# Recognition of a cupin domain by a minibinder

A tryptophan, the only one in the target, lies on a strand of this bacterial cupin type-2 domain-containing protein. Its broad indole ring offers a surface for packing, with hydrophobic side chains nearby and polar and charged groups across the rest of the site.

Target sequence: MKKINIIEEGPFKDTGHGTLWVHDSANFRIVNFNFKAGQQLAVHSHDVDGELSIVVLSGEGEFLGADDATIPAKTGDVLVCPIATPHGIRSITDMRVLVTIAPPP

Starting minibinder, 94 residues: GIEVEAFDADNKKISATVDSVNGSRVFISVDGVPGYENESLNYELNLDKNTVAPIFSPPVKSDFRVKVKDKKTGKKYILEVDGDTKEYTFYEEQ

A model of the two together, with the target as the first chain:
């Protein structure tokens, strides 16, 4: 049984988004990303079968997709998409997200 | 533990962080790469297999390298990223 408090342990960095690896196993990964305003996780994908979720724990920003698509992202929002579909995130305010990926890419 | 130190194409020191270690698998962030100043570039390194995979990062169009030292074994490794070919090379130094 493993517990991590993201608010207490999840780092912010001035130089790029902060990263906290919550879990990484053969079954799935859980990663926390923390953005100062204006930071981003650029649009990317992996050519594998599987799905991911992105939960906005705090703050606001945009979910990014293919062809410059954006969807507003705010606290409490949950994005679900295939791993192979282009995805990213850009913060407007300081922002914390939790990403779960299954299976690990 | 694991220590990392990164350098850009002009051999200027840029930020690198060890985010997690799971056996031989080492997860790092590299910040301050020119052209990618608002992003952390994330990689999984395997110290036993000498492999590298980008994680949550697009192909990078800028050269950089990361020196990796495993203090427990004394072994040293180099990650080299070629921005023109978008190739990643990870190998153990002598």
């Amino acid at each position: 049984m493993k517990k991590i408090n993201i608010i207490e342990e999840g780092p912010f960095k001035d130089t790029g988004h902060g990263t906290l690896w919550v879990h990484d196993s053969a079954n799935f990964r859980i990663v926390n990303f923390n953005f100062k305003a204006g930071q981003q996780l650029a649009v990317h994908s992996h050519d594998v079968d599987g799905e991911l979720s992105i939960v906005v724990l705090s703050g606001e920003g945009e979910f990014l997709g293919a062809d410059d698509a954006t969807i507003p992202a705010k606290t409490g929002d949950v994005l679900v998409c295939p791993i192979a579909t282009p995805h990213g995130i850009r913060s407007i305010t300081d922002m914390r997200v939790l990403v779960t990926i299954a299976p690990p890419p | 533990g694991i220590e990392v130190e990164a350098f850009d194409a002009d051999n200027k020191k840029i930020s690198a962080t060890v985010d997690s270690v799971n056996g031989s698998r080492v997860f790092i962030s590299v910040d301050g790469v020119p052209g990618y100043e608002n992003e952390s570039l994330n990689y999984e390194l395997n110290l036993d297999k000498n492999t590298v995979a980008p994680i949550f990062s697009p192909p990078v169009k800028s050269d950089f390298r990361v020196k990796v030292k495993d203090k427990k074994t004394g072994k040293k490794y180099i990650l080299e990223v070629d921005g023109d070919t978008k190739e990643y090379t990870f190998y153990e130094e002598q």

At the start, binder residues S20, F27, I55 and F56 gather around that tryptophan, W21. Each step edits the baseline, meaning the best design so far. All structures and outcomes are computed, and none is confirmed by experiment.

## Step 1. D31H

Binder D31, on strand 3, forms a salt bridge with target K13 and both rests against and hydrogen-bonds to T15. Carrying D31H, the design is predicted to bind far more weakly than the baseline.

No reliable bound arrangement emerges, so the new contacts are unknown. The bulk of the imidazole may fit poorly here, perhaps compounded by the loss of charge. The edit is dropped.

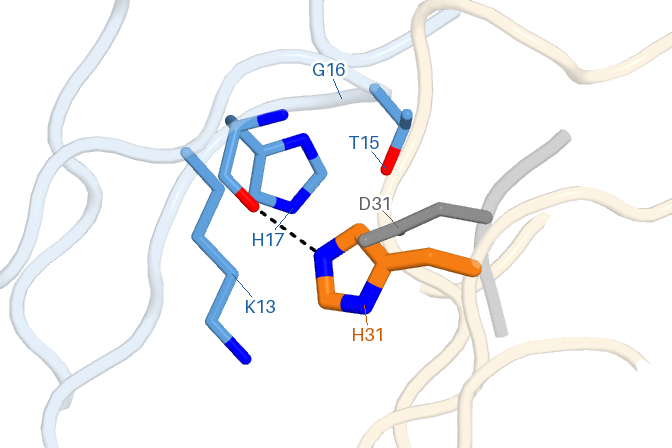
D31H beside target K13, T15, G16 and H17, with the old side chain in gray, the new one in orange and target residues in blue. Throughout, dashed lines are the polar contacts of just the one model drawn; the text counts only contacts that most of the models share.

## Step 2. T17E and D31S

T17E changes a strand 2 residue that grazes target K13, while D31S shortens the aspartate that engages K13 and T15. In this binder, the pair boosts predicted binding.

E17 still only grazes K13. S31 gives up the salt bridge but stays against T15, hydrogen-bonding to its side chain and backbone. Binder S29 and N42 gain hydrogen bonds to target K13 and T19 respectively, and binder F27 meets target D24. A small hydroxyl side chain may let the strand settle more closely, although neither edit can be credited alone. Both enter the baseline.

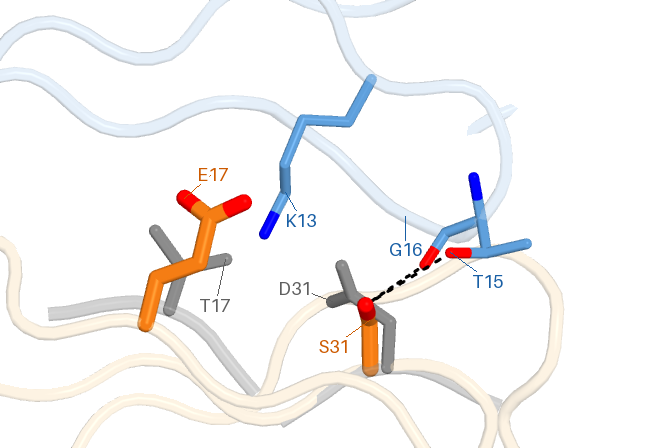
D31S and T17E with target K13, T15 and G16.

## Step 3. S57E

Binder S57 lies in a loop, in faint contact with target H44. Judged by the prediction, S57E seems to hurt binding.

The glutamate makes no closer contact, but its neighbor F56 leaves target W21 and V31 for H44, and the bond from binder S29 to target K13 disappears. A long, charged side chain may disturb the loop that presents F56. Serine stays.

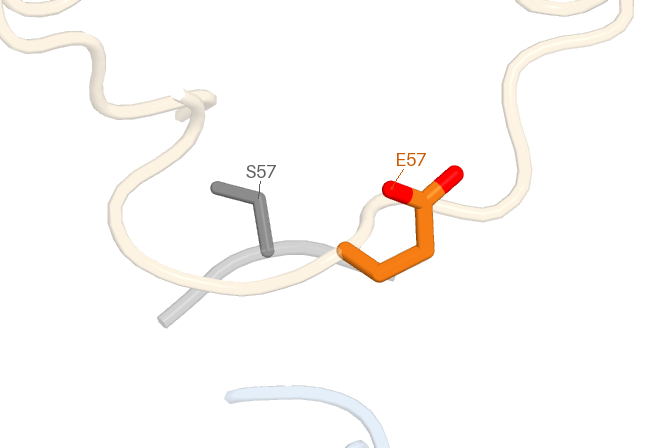
S57E, with no target residue near enough to be drawn.

## Step 4. I55L

In the same loop, binder I55 leans on target W21. With I55L, the design is expected to be a stronger binder than the baseline.

Leucine also lies against W21, while binder F56 loses contact with target I101. The contacts do not explain the gain, though moving the branch point away from the backbone may ease the fit against the indole. L55 is carried forward.

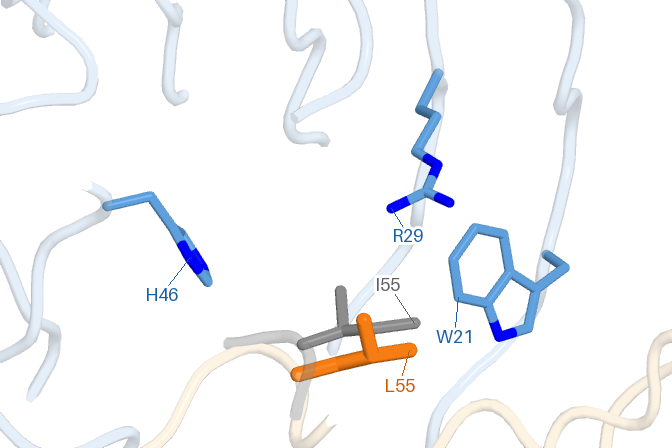
I55L with target W21, R29 and H46.

## Step 5. E17R and E37L

Binder E17 brushes target K13, and the binder's loop residue E37 brushes T15 and G16. Together, E17R and E37L sharply reduce predicted binding.

The complex can no longer be modelled with confidence. Removing these acids and placing an arginine near K13 may make the electrostatics unfavorable, but the share of each edit is unknown. Neither is kept.

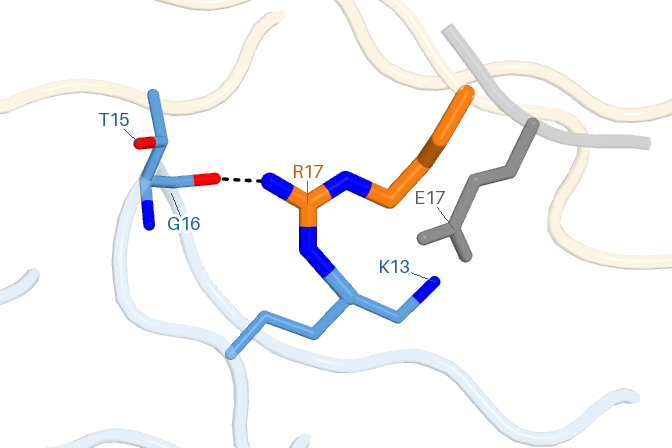
E17R with target K13, T15 and G16.

## Step 6. S24K

Binder S24 occupies a loop and has no lasting contact with the target. In the computed comparison, S24K seems not to matter for binding.

Lysine finds no steady partner either, presumably because its length and charge are accommodated in solvent. The baseline keeps serine.

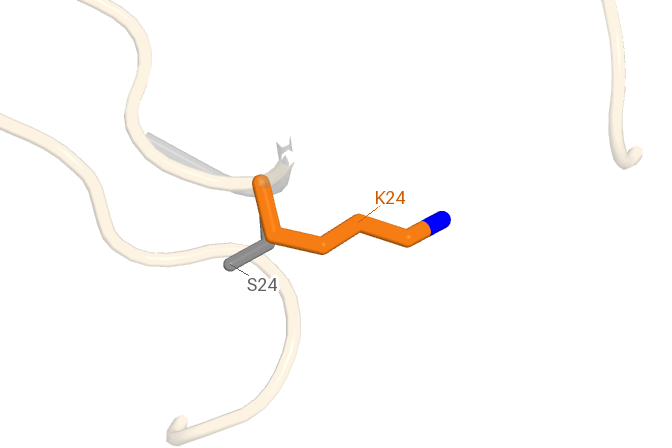
S24K, with no target residue within drawing distance.

## Step 7. G32S

Binder G32, a loop residue, just reaches target T15. Carrying G32S, the design is predicted to bind about as well as the baseline.

Serine touches T15 just as lightly, suggesting room for a small side chain but little to gain from it. Glycine remains.

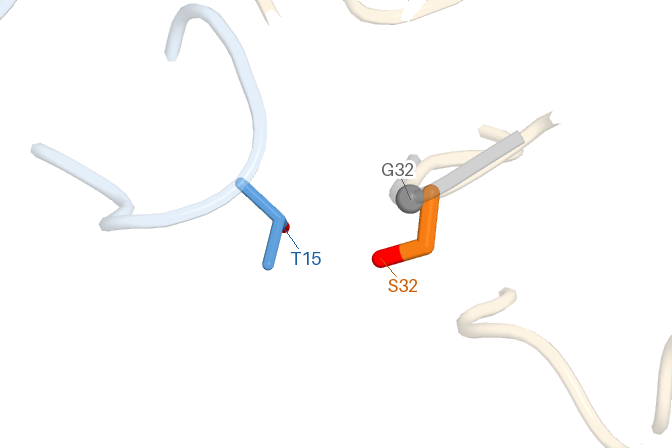
G32S beside target T15.

## Step 8. R25N

On strand 3, binder R25 forms a salt bridge with target D24 but also lies near the positive charge of target R29. In this binder, R25N leaves predicted binding about the same.

N25 has no persistent target contact. Binder N22 gains a hydrogen bond to the D24 backbone, and binder F27 packs against R29. These contacts and the relief of repulsion may offset the lost salt bridge. The edit is not adopted.

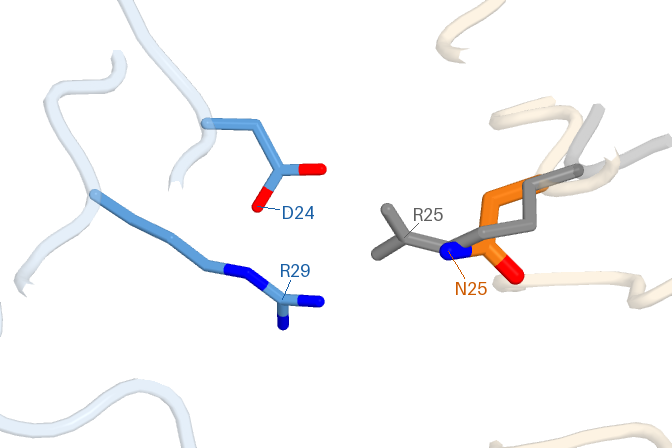
R25N with target D24 and R29.

## Step 9. N42F

Binder N42, on strand 4, hydrogen-bonds to target H17 and T19. As modelled, N42F seems to hurt binding severely.

The phenyl ring packs against target H17, T19 and F33 but cannot supply the amide's hydrogen bonds. The salt bridge from binder E44 to target R29 is also lost. Binder S31 trades its bond to the T15 side chain for one to the backbone, and F56 regains target I101. Added packing apparently cannot repay the lost polar contacts, and the edit is discarded.

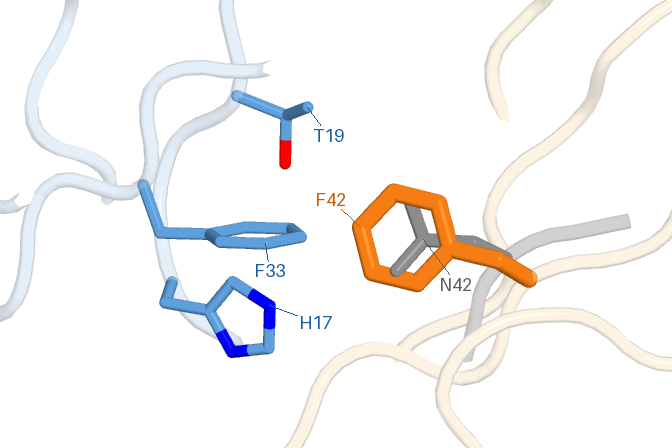
N42F with target H17, T19 and F33.

## Step 10. D19E

In the baseline, binder D19 on strand 2 only skims target T19 and W21. With D19E, the design is predicted to be a weaker binder.

The longer acid reaches target K13 and forms a salt bridge, while binder S31 gains a bond to the T15 backbone. However, binder N42 loses its bonds to H17 and T19, and E44 separates from target R29. The new ion pair seems to come at the expense of more useful contacts, so aspartate stays.

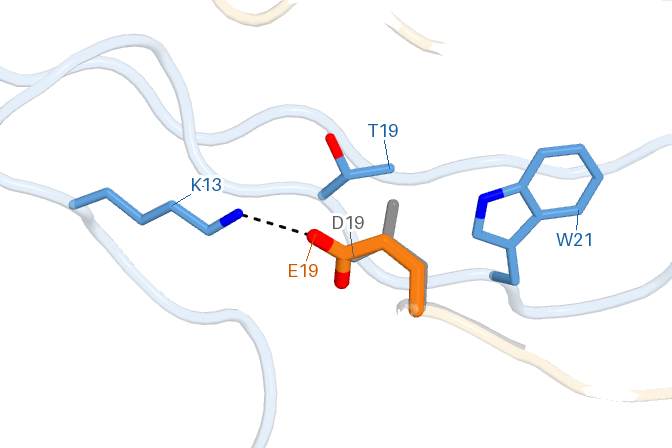
D19E with target K13, T19 and W21.

## Step 11. E17G and F27P

Binder E17 lies at the edge of target K13, while F27, on strand 3, rests on W21. Combined, E17G and F27P greatly reduce computed binding.

No dependable complex is obtained. Proline removes both the aromatic ring and a backbone NH, and glycine tends to destabilize strands, so either edit could undermine the binding face. Both are dropped.

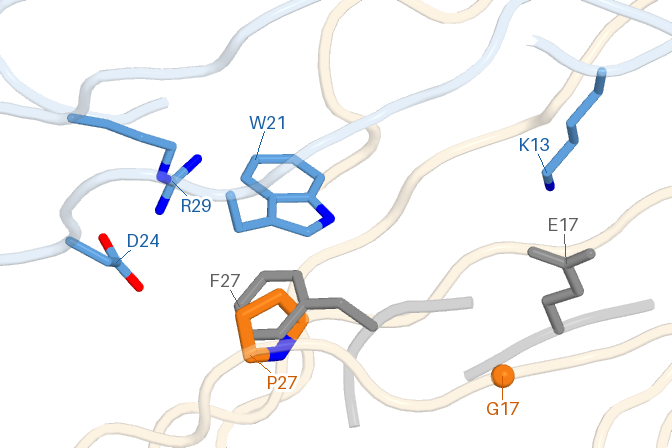
F27P and E17G with target K13, W21, D24 and R29.

## Step 12. N42Q

N42Q adds a methylene to the binder side chain that hydrogen-bonds to target H17 and T19. According to the prediction, the edit seems to help binding.

Glutamine keeps the same partners, and binder S31 gains a hydrogen bond to the backbone of target T15. The extra reach may let the amide meet its partners with less strain. Q42 joins the baseline.

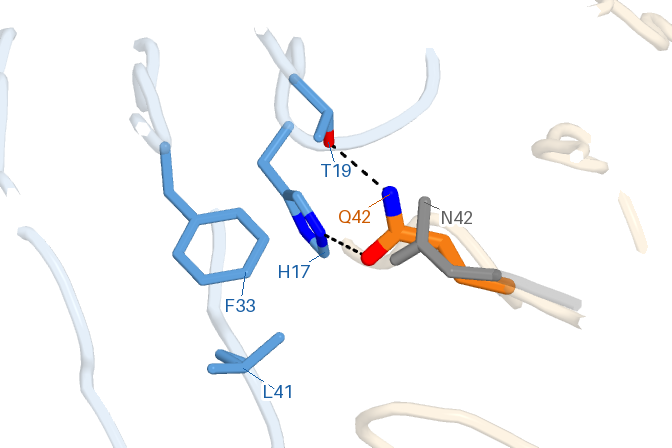
N42Q with target H17, T19, F33 and L41.

## Step 13. S57T

Binder S57 still makes only glancing contact with target H44. Carrying S57T, the design is expected to bind more strongly than the baseline.

Threonine is equally marginal to H44, and a backbone hydrogen bond between binder F56 and H44 is lost, so the contacts offer no clear explanation. A compact, branched side chain may steady the loop in a way that glutamate does not. T57 is carried forward.

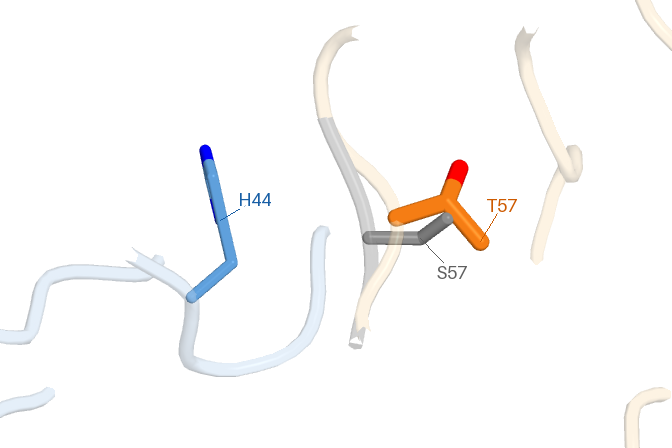
S57T beside target H44.

## Step 14. Q42N

Binder Q42 hydrogen-bonds to target H17 and T19, and Q42N restores the shorter amide, now in the presence of T57. In this binder, the edit strongly reduces predicted binding.

Asparagine retains the same partners. Binder N22 and F27 gain contacts with target D24, and S29 with K13, but the backbone hydrogen bond between binder L55 and target H46 disappears. The shorter side chain may keep its bonds only by shifting the binder unfavorably. Glutamine stays.

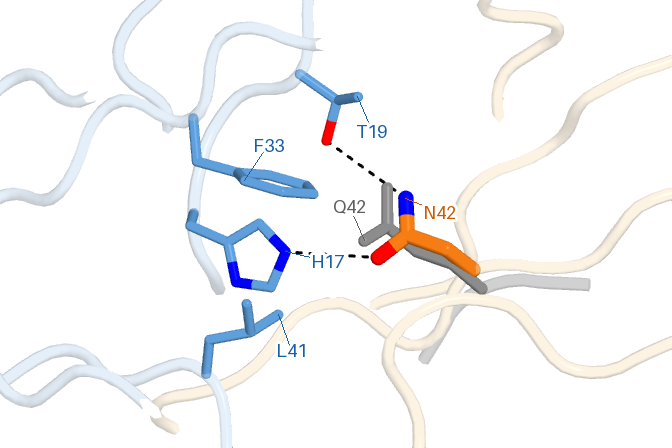
Q42N with target H17, T19, F33 and L41.

## Step 15. E39Q

The binder's loop residue E39 lies against target Q40 and hydrogen-bonds to it. In the modelled complex, E39Q seems to hurt binding.

Q39 preserves these contacts. Binder S40 gains a backbone hydrogen bond with target H17, while L55 loses its bond with H46. A carboxylate may be the better acceptor for Q40, though the distant loss could also contribute. The baseline keeps E39.

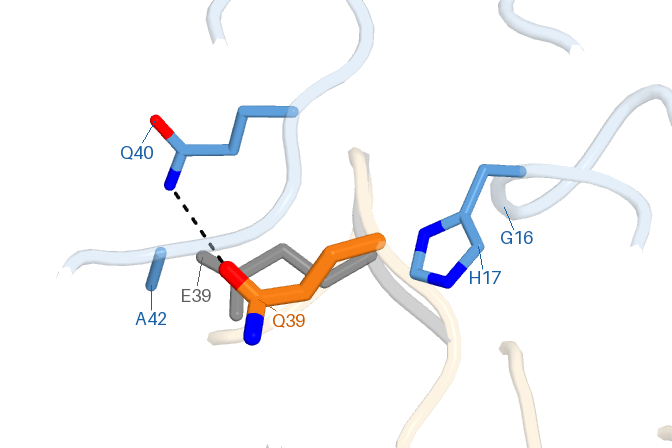
E39Q with target G16, H17, Q40 and A42.

## Step 16. F56A and P58A

From the binder's loop, F56 nestles among target W21, V31, F33 and L41, and P58 rests on A42. With F56A and P58A, the design is predicted to be a far weaker binder.

A56 packs only against target H44, A58 scarcely reaches A42 and V43, and binder Q42 loses its bond to H17. Uncovering the hydrophobic patch is a likely cause, but the effects of the edits cannot be separated. Neither is retained.

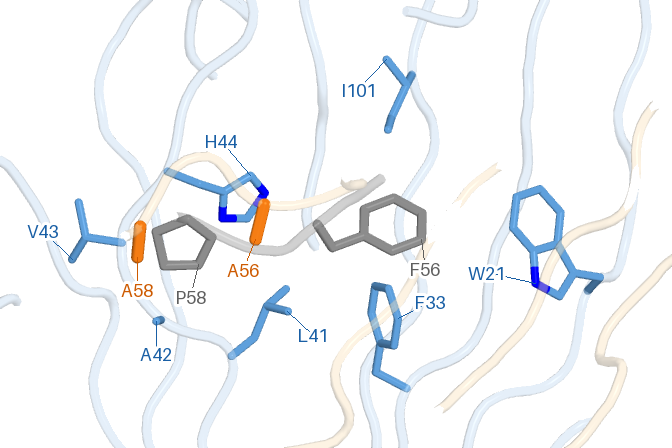
F56A and P58A with target W21, F33, L41, A42, V43, H44 and I101.

## Step 17. F27L and G32T

Binder F27 packs against target W21, while G32 lightly meets T15. In this binder, F27L and G32T together cause a large fall in predicted binding.

Leucine still reaches W21, threonine now presses on T15, and binder F56 picks up target I101. Yet binder S20 parts from W21, and L55 loses its backbone bond with H46. Leucine may be a poor substitute for a flat ring, or threonine may strain a loop that tolerates serine. Both edits are set aside.

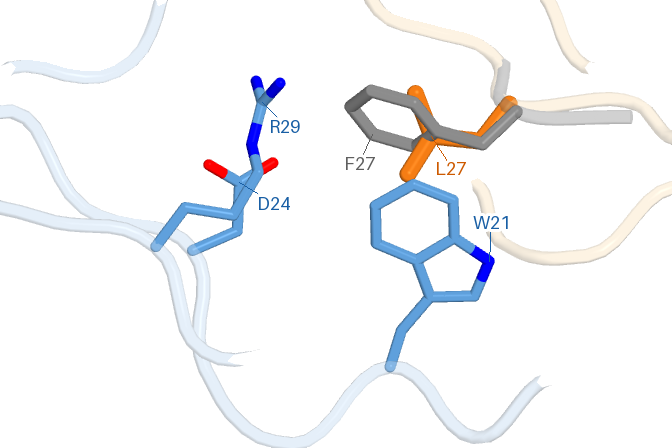
F27L with target W21, D24 and R29.

## Step 18. D19V

D19V puts a branched hydrocarbon in place of the binder aspartate that skims target T19 and W21. By the prediction, the edit seems to hurt binding greatly.

Valine packs against W21 and binder F56 reaches target I101, but the backbone bond between L55 and target H46 is again lost. As with glutamate, a new contact from this position may displace the binder from a better fit. Aspartate remains.

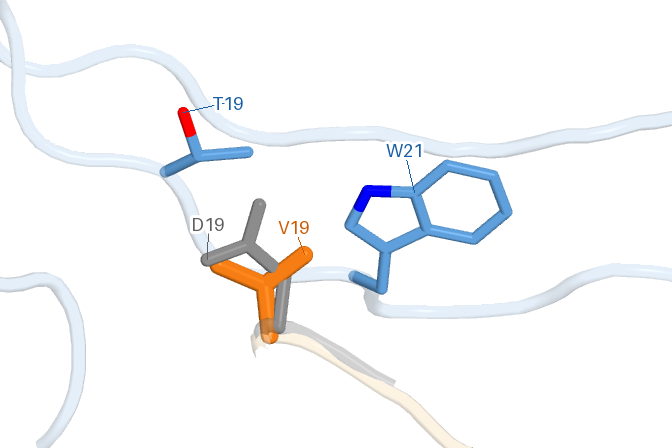
D19V with target T19 and W21.

## The resulting design

The best design overall is the baseline set in step 13. It carries T17E, D31S, N42Q, I55L and S57T, has a confidently modelled interface, and is predicted to bind far better than the start.

Final sequence: GIEVEAFDADNKKISAEVDSVNGSRVFISVSGVPGYENESLQYELNLDKNTVAPLFTPPVKSDFRVKVKDKKTGKKYILEVDGDTKEYTFYEEQ

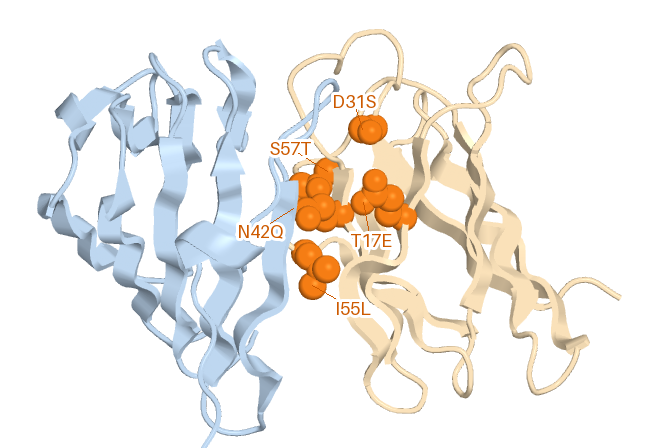
The whole final complex, with the target in pale blue, the binder in pale orange and side chains that differ from the start as orange spheres.

## What the target asks of a binder

The predictions favor a binder that surrounds target W21 with S20, an aromatic F27, a leucine at 55 and F56, whose ring extends to target V31, F33 and L41. In the same loop, they favor threonine at 57 over serine or glutamate, beside a P58 that rests on target A42. The evidence for F27, F56 and P58 comes from their contacts and from paired edits only.

On the polar side, they favor glutamine at binder position 42 to reach target H17 and T19, and glutamate at 39 to meet Q40. A small serine at 31 lies against T15 and is favored in company with E17, while binder E44 pairs with target R29. Binder positions 24, 25 and 32 appear indifferent to the single edits tried.

The predictions argue against histidine at 31, phenylalanine or a shorter amide at 42, glutamate or valine at 19, and replacing the acids at 17 and 37 with arginine and leucine. On this surface, an added salt bridge or hydrophobic contact is not expected to help if it unsettles the hydrogen bonds and packing already in place.